A methionine near the C-terminus of the excisionase from bacterial transposon Tn916 stood out in the binding site, because the framework, CDR2 and CDR3 of the starting nanobody all converged on it.

Target sequence: MSGNEKKELPWWQKYTLTLNEASEYFGIGYKKLKLFVQEHSDEDFVLWNGNRALIKREQFEKYMDSQMNVI

Starting nanobody: EVQLVESGGGLVQAGGSLRLFCAASGFTFSDYTTSWLRQAPGKRREWVALIYPSGSTSYADSVKDRFTISRDNAKNTVSLQMNSLKPEDTAIYFCARVKNILSVRSSEGYDYWGQGTQVTVSS

The predicted pose of the binder on its target:
Amino acid sequence: MSGNEKKELPWWQKYTLTLNEASEYFGIGYKKLKLFVQEHSDEDFVLWNGNRALIKREQFEKYMDSQMNVI
Amino acid sequence: EVQLVESGGGLVQAGGSLRLFCAASGFTFSDYTTSWLRQAPGKRREWVALIYPSGSTSYADSVKDRFTISRDNAKNTVSLQMNSLKPEDTAIYFCARVKNILSVRSSEGYDYWGQGTQVTVSS
């Protein structure tokens, strides 16, 4: 009996977030986030699963931290 | 009704410490990113620090290593521990709920604000 039942992590503790989850976690409108991801599609905080974008939560936090102090 | 209420402000001498609190009500506080901002007389409001639902934090360079933001989800509060205070830290301090992480350095990045608490650092 292996791998049968797993507890879900709180969505904000996950390594990757869907765009809907990231919209809530970071506090940004879904449409704005989608456009932002398209403009930054090759950044290390975006993970592509086919045509679906996921946000690497900690990497996006680091990206935002770097941006908050740039002029 | 969403409410944020700051407290803990006061007068302190340079080099001193002060702890601010932000009490949140009317929303699921644990799901939101919260910032502290400040506005000195005659200046634009500036971002100070933020804390994500996970407890991860980010700070403005001007306060890094002197200020610590923390949250207590059980009490629906955010706090700002301010150490090694300087006269340039004198300002009204606001807590605010983030609505656009891409714009946290402007007032447009926030949908709800507290009324602010005054911090005055004498030289």
């Amino acid at each position: 009996m292996s791998g049968n039942e797993k507890k879900e992590l709180p969505w904000w503790q996950k390594y990757t977030l869907t765009l809907n989850e990231a919209s809530e976690y970071f506090g940004i409108g879904y449409k704005k986030l989608k456009l932002f991801v398209q403009e930054h599609s090759d950044e290390d905080f975006v993970l592509w699963n086919g045509n679906r974008a996921l946000i690497k939560r900690e990497q996006f936090e680091k990206y935002m931290d770097s941006q908050m102090n740039v002029i | 009704e969403v409410q944020l209420v700051e407290s803990g402000g006061g007068l302190v001498q340079a080099g001193g410490s002060l702890r601010l609190f932000c009490a949140a009500s009317g929303f699921t506080f644990s799901d939101y990113t919260t910032s502290w901002l400040r506005q000195a007389p005659g200046k634009r409001r500036e971002w100070v620090a933020l804390i994500y639902p996970s407890g991860s934090t980010s700070y403005a360079d001007s306060v890094k290593d002197r200020f610590t933001i923390s949250r207590d989800n059980a009490k629906n509060t955010v706090s700002l521990q301010m150490n090694s205070l300087k006269p340039e830290d004198t300002a009204i301090y606001f807590c605010a709920r983030v609505k656009n992480i891409l714009s946290v350095r402007s007032s447009e990045g926030y949908d709800y604000w507290g009324q602010g608490t005054q911090v005055t650092v004498s030289s």

Binding was never measured, so every structure and outcome here is a computed prediction. Residues are numbered sequentially along each chain, without an antibody scheme.

That methionine, target M68, met binder W47, L50, I101, V104 and R105. CDR3 also covered target F26, I28, F36 and M64 and paired its backbone with G27. CDR2 lay across target W12 and Y25 and reached the polar E61, D65 and N69.

Trial 1 made the binder mutations N100D/S107D in CDR3. N100 had formed a backbone hydrogen bond with target G27, while S107 had no lasting contact. Computed binding was essentially unchanged, and the starting design remained the current lead. D100 kept the backbone bond and added a salt bridge to target K32, but binder V98 lost touch with target G27, and binder I101 with target I28. Gains and losses may have cancelled.

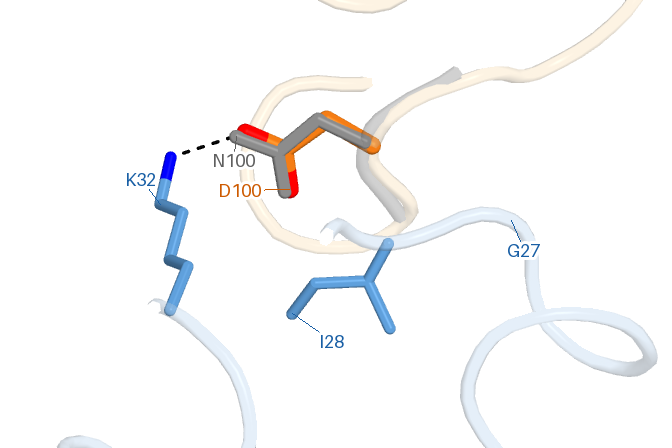
N100D is shown with the old side chain in gray, the new one in orange, and target G27, I28 and K32 in blue. The close-ups each come from a single predicted structure, whose polar contacts are dashed; only those that persist from model to model count as bonds in the text.

Trial 2 introduced P53L/I101L. In CDR2, P53 had rested on target Y25; in CDR3, I101 had touched target F26, I28, M64 and M68 and bonded to the G27 backbone. The variant ranked far lower and was dropped. It could not be placed reliably on the target, leaving no contacts to explain why.

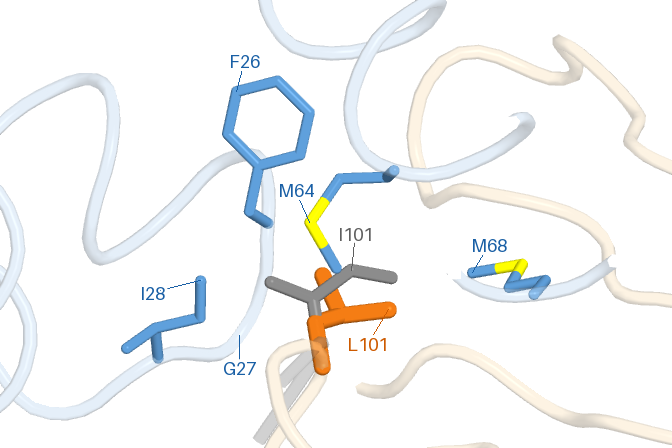
I101L is shown among target F26, G27, I28, M64 and M68.

Trial 3 tested S58K/L102F. S58 in CDR2 had hydrogen-bonded to target D65, and L102 in CDR3 had nestled against target I28, F36 and M64. Computed binding went down sharply, and no dependable binding mode emerged. Lysine may have been too long to replace serine's bond, or phenylalanine too bulky for leucine's place.

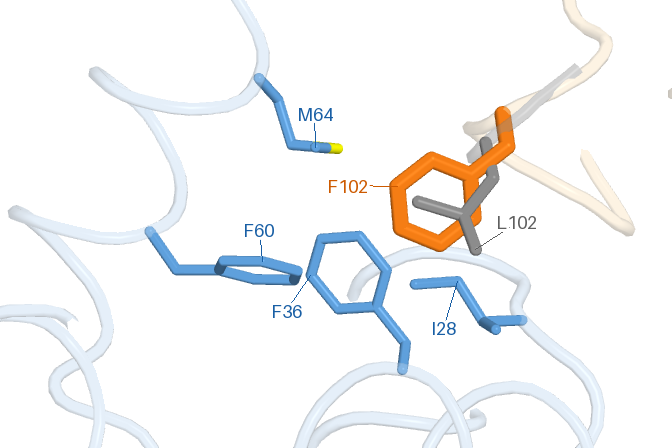
L102F appears beside target I28, F36, F60 and M64.

Trial 4 combined two CDR1 mutations with an earlier pair, giving D31T/T33I/P53L/I101L. D31 had grazed target E24 and T33 had bonded to the backbone of target Y25, while P53 and I101 sat on Y25 and the hydrophobic patch, respectively. The modelled interface improved, and this design became the current lead.

I33 now leaned on target F26, L53 reached target W12 as well as Y25, and T31 made no regular contact. L101 kept the isoleucine's partners except target M68. Since P53L/I101L alone had ranked far lower, the CDR1 pair made the difference in this background. Nonpolar packing by I33 was a plausible cause, although it was never separated from D31T.

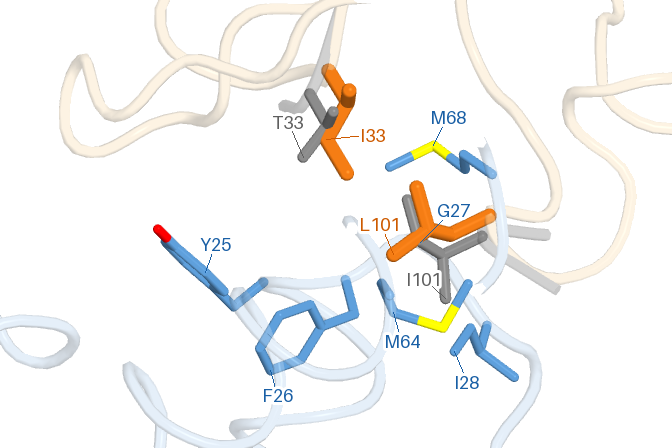
I101L and T33I are drawn with target Y25, F26, G27, I28, M64 and M68.

Trial 5 applied N100D/L101I to that design. Both old residues had made backbone bonds to target G27, and L101 had also covered target F26, I28 and M64. The variant was predicted to bind worse and was set aside. D100 again paired with target K32, and I101 regained target M68, so the contacts did not account for the decline. Leucine's shape may simply have fitted this background more comfortably than the beta-branched isoleucine.

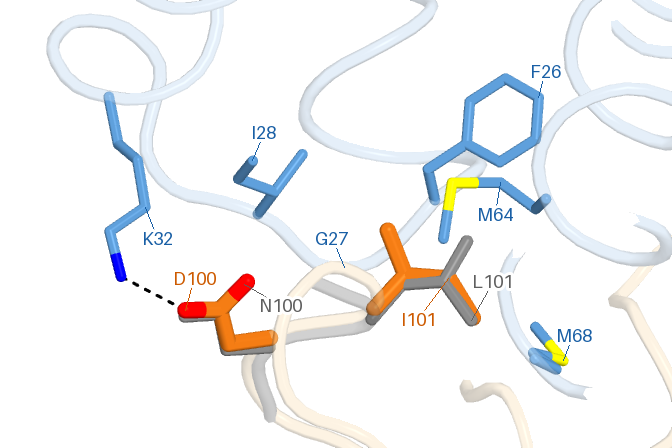
L101I and N100D are shown against target F26, G27, I28, K32, M64 and M68.

In trial 6 the mutations were S56D/N100D. S56 in CDR2 had hydrogen-bonded to target E61, and N100 to the backbone of target G27. Computed binding went up, and both aspartates entered the current lead. D56 formed a salt bridge with target R57 despite lying near the like-charged E61. D100 formed another with target K32, which binder L102 now touched too. Matching these positive charges probably helped, but N100D had brought no net gain in its earlier pairings, pointing to D56 or the combination.

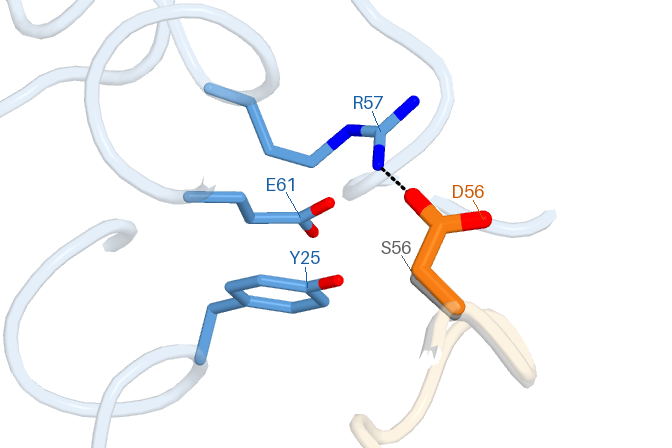
S56D is shown near target Y25, R57 and E61.

Trial 7 made S54G/D100N. S54 in CDR2 had tucked against target W12 and Y25, hydrogen-bonding to the latter, and D100 had held target G27 and K32. The modelled interface deteriorated severely, with no trustworthy placement of the nanobody. Glycine removed a hydroxyl and asparagine a charge, and either loss could have been responsible.

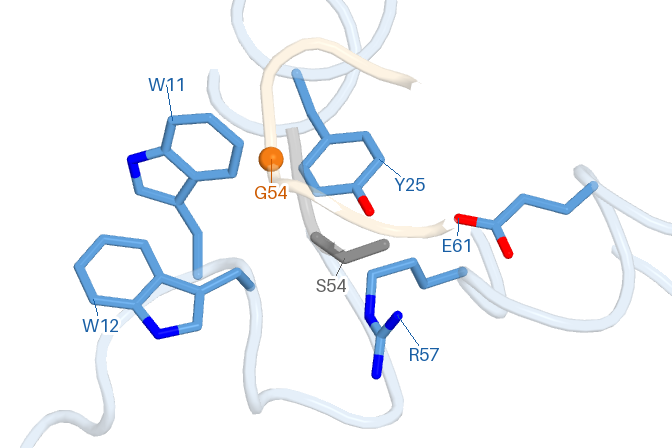
S54G is drawn with target W11, W12, Y25, R57 and E61.

Trial 8, S54M/D100L, replaced the same serine beside target W12 and Y25 and the same aspartate opposite target K32. This design ranked far below the current lead. Its position on the target was uncertain, but the chemistry suggested a cause: two nonpolar side chains could not reproduce the hydroxyl bond and the salt bridge.

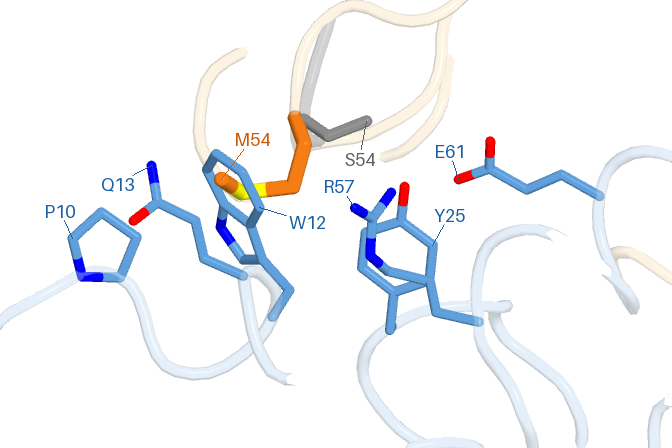
S54M is laid onto the earlier design's pose, near target residues including W12, Y25, R57 and E61.

Trial 9 introduced F29A/S103A. F29 in CDR1 had made no sustained contact, and S103 in CDR3 had only brushed target K32. The variant was predicted to bind better and became the current lead. Neither alanine settled against the target, so direct contacts did not explain the gain. An effect on loop conformation was possible.

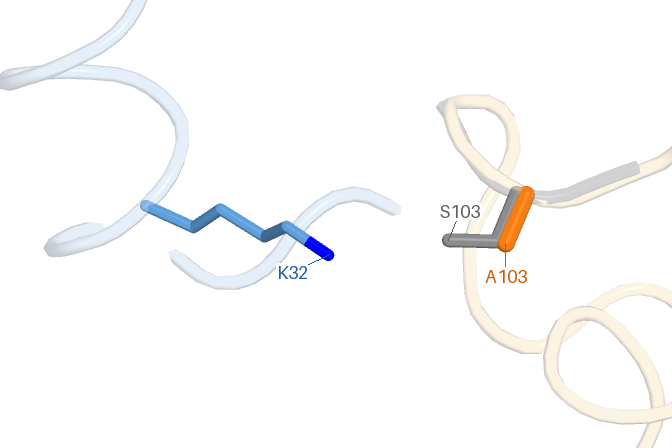
S103A is shown alongside target K32.

Trial 10 changed CDR2 and CDR3 together with Y52K/D56Y/L101Y/L102M. Y52 had lain against target Y25, F26 and E61, and D56 had paired with target R57. Between them, the leucines had covered target F26, I28, K32, F36 and M64. Computed binding fell steeply, and no credible complex resulted. Losing an aromatic ring and a negative charge while reshaping the hydrophobic centre offered several possible causes, none isolated.

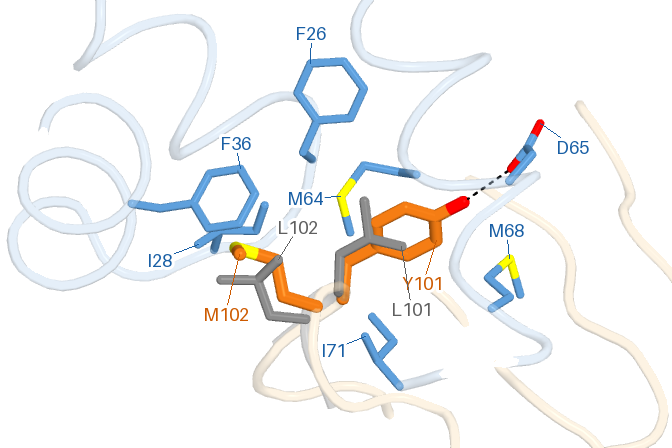
L102M and L101Y appear among target residues including F26, I28, F36, M64 and M68.

Trial 11 tested Y52V/S54Q. Both original residues had touched target Y25, with Y52 extending to target F26 and E61 and S54 to target W12. The design was predicted to bind much worse, and its docking was unresolved. Valine may have been too short to span the tyrosine's surface, or glutamine too long for the serine's niche.

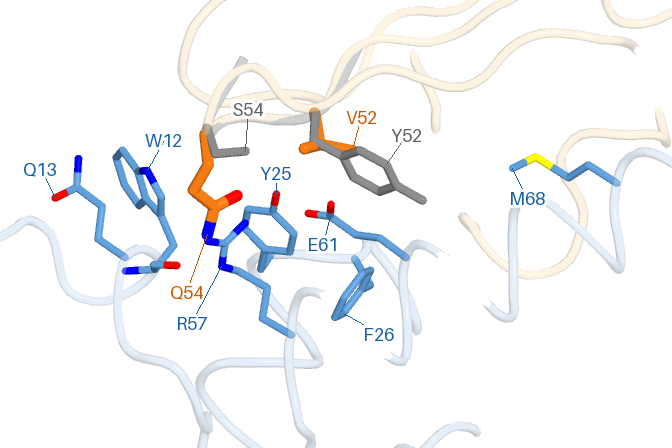
Y52V and S54Q are overlaid on the earlier design's pose, with target residues including W12, Y25, F26 and E61.

Trial 12 brought in S54D/K99N. S54 had supplied its hydrogen bond to target Y25, whereas K99 in CDR3 had scarcely reached target G27. A large drop in computed binding followed, without a reliable geometry. Another carboxylate near binder D56 and target E61 may have concentrated too much negative charge, although an effect of K99N could not be excluded.

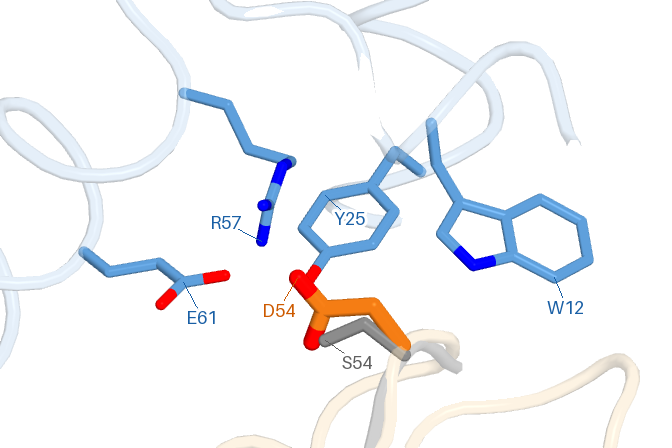
S54D is placed on the earlier design's pose beside target W12, Y25, R57 and E61.

Trial 13 was L50A/D100N. L50 in CDR2 had pressed on target M68, and D100 had engaged target G27 and K32. The variant ranked much lower, and no firm orientation was found. Alanine presumably left M68 less covered while asparagine gave up the salt bridge, but their separate costs were unknown.

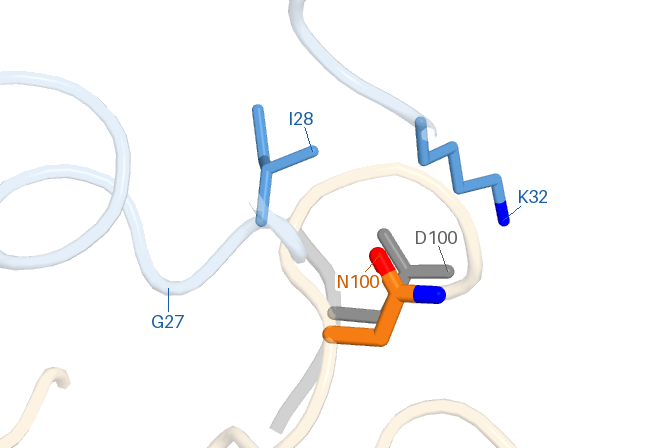
D100N is superimposed on the earlier design's pose with target G27, I28 and K32.

Trial 14 altered CDR2 with L53F/D56N. In the current lead, L53 had touched target Y25, and D56 had bridged to target R57 while lying against E61. The modelled interface deteriorated markedly. The nanobody still had a defined position: F53 contacted target W12, E24 and Y25, and N56 hydrogen-bonded to target E61. The R57 salt bridge was gone, however. That loss may have outweighed both the broader packing and the relief from charge repulsion, or the phenyl ring may itself have fitted poorly.

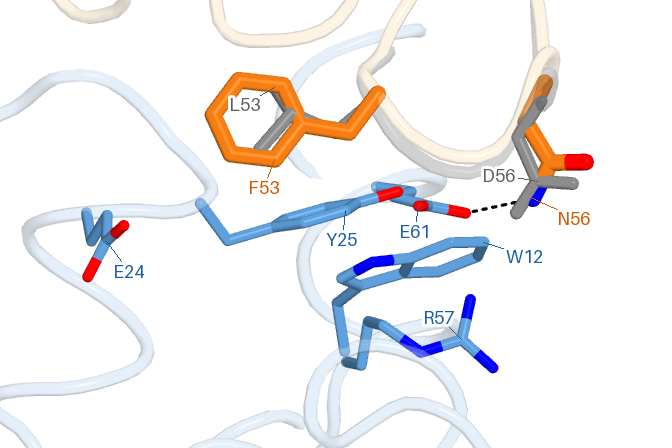
L53F and D56N are drawn with target W12, E24, Y25, R57 and E61.

Trial 15 made S58D/Y59R, further along CDR2. S58 had hydrogen-bonded to target D65, and the backbone of Y59 to target N69. Computed binding went far down, and the complex was too uncertain to interpret. Repulsion between the new aspartate and target D65 was a reasonable suspect, though the arginine could also have contributed.

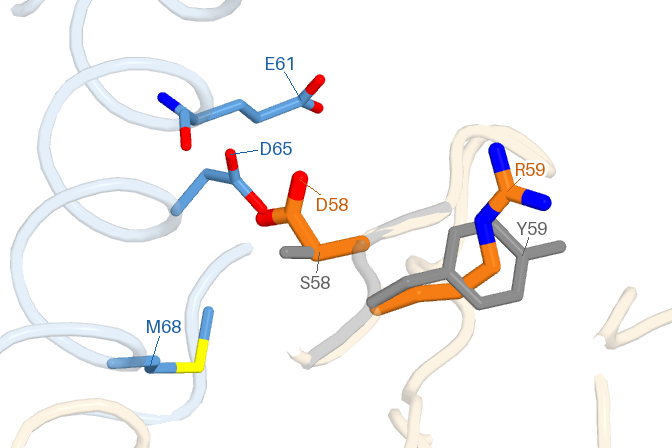
S58D and Y59R are mapped onto the earlier design's pose near target E61, D65 and M68.

Trial 16 tried S54D/D100Y, replacing the serine against target W12 and Y25 and the aspartate at target G27 and K32. The result ranked far beneath the current lead and lacked a convincing bound arrangement. As in trial 12, D54 may have been unwelcome near target E61, and tyrosine offered K32 no negative charge.

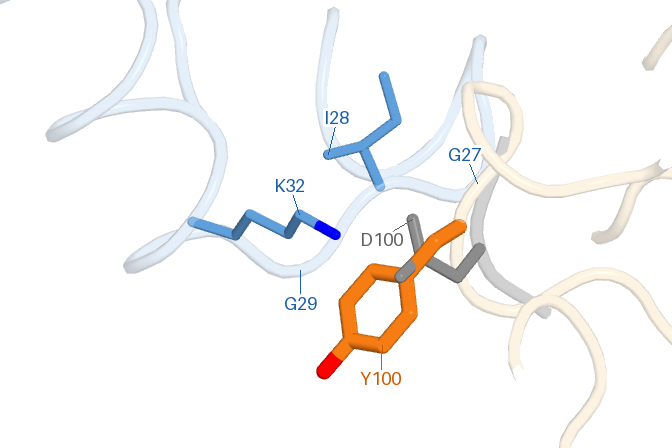
D100Y is shown next to target G27, I28, G29 and K32.

Trial 17 introduced D100L/L102Y. Both old residues had contacted target K32, and L102 had also filled the space by target I28, F36 and M64. The variant was predicted to bind far worse, with no secure placement. It may have suffered from losing the charge pair, from putting a large, hydroxyl-bearing ring on a nonpolar patch, or both.

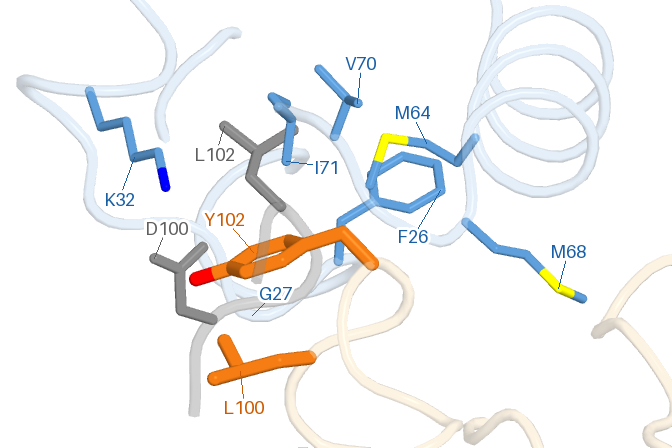
L102Y and D100L appear with target residues including F26, G27, K32, M64 and M68.

The best design overall came from trial 9 and carried F29A/D31T/T33I/P53L/S56D/N100D/I101L/S103A. It ranked far higher than the starting nanobody, although its interface was predicted with only moderate confidence.

Final nanobody: EVQLVESGGGLVQAGGSLRLFCAASGFTASTYITSWLRQAPGKRREWVALIYLSGDTSYADSVKDRFTISRDNAKNTVSLQMNSLKPEDTAIYFCARVKDLLAVRSSEGYDYWGQGTQVTVSS

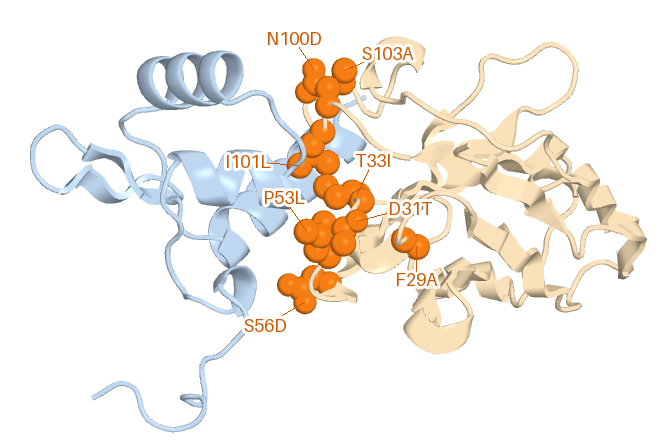
The whole final complex is shown with the target in pale blue, the binder in pale orange and the side chains that differ from the start as orange spheres.

The predictions favored a binder that covered the target's hydrophobic centre with mostly aliphatic side chains. Binder I33 and L101 met target F26, L101 and L102 shared target I28 and M64, and binder W47, L50, V104 and R105 surrounded target M68. The backbone at binder positions 100 and 101 bonded to target G27. Around target Y25, the favored arrangement was an aromatic Y52, a leucine at 53 and a small hydroxyl side chain at 54. At the edges, it was aspartates at 56 and 100 facing target R57 and K32, with serine at 58 bonding to target D65.

The predictions disfavored every variant that replaced binder L50, Y52, S54, S58 or L102, or removed either aspartate once installed. Variants with new aromatic rings at 53, 56, 100, 101 or 102 also ranked far lower, even when added contacts appeared. Because mutations always came in groups, these preferences applied to combinations more firmly than to single residues. Taken together, they favored compact nonpolar packing at the centre, small hydrogen-bonding residues beside it, and negative charges opposite the target's flanking arginine and lysine.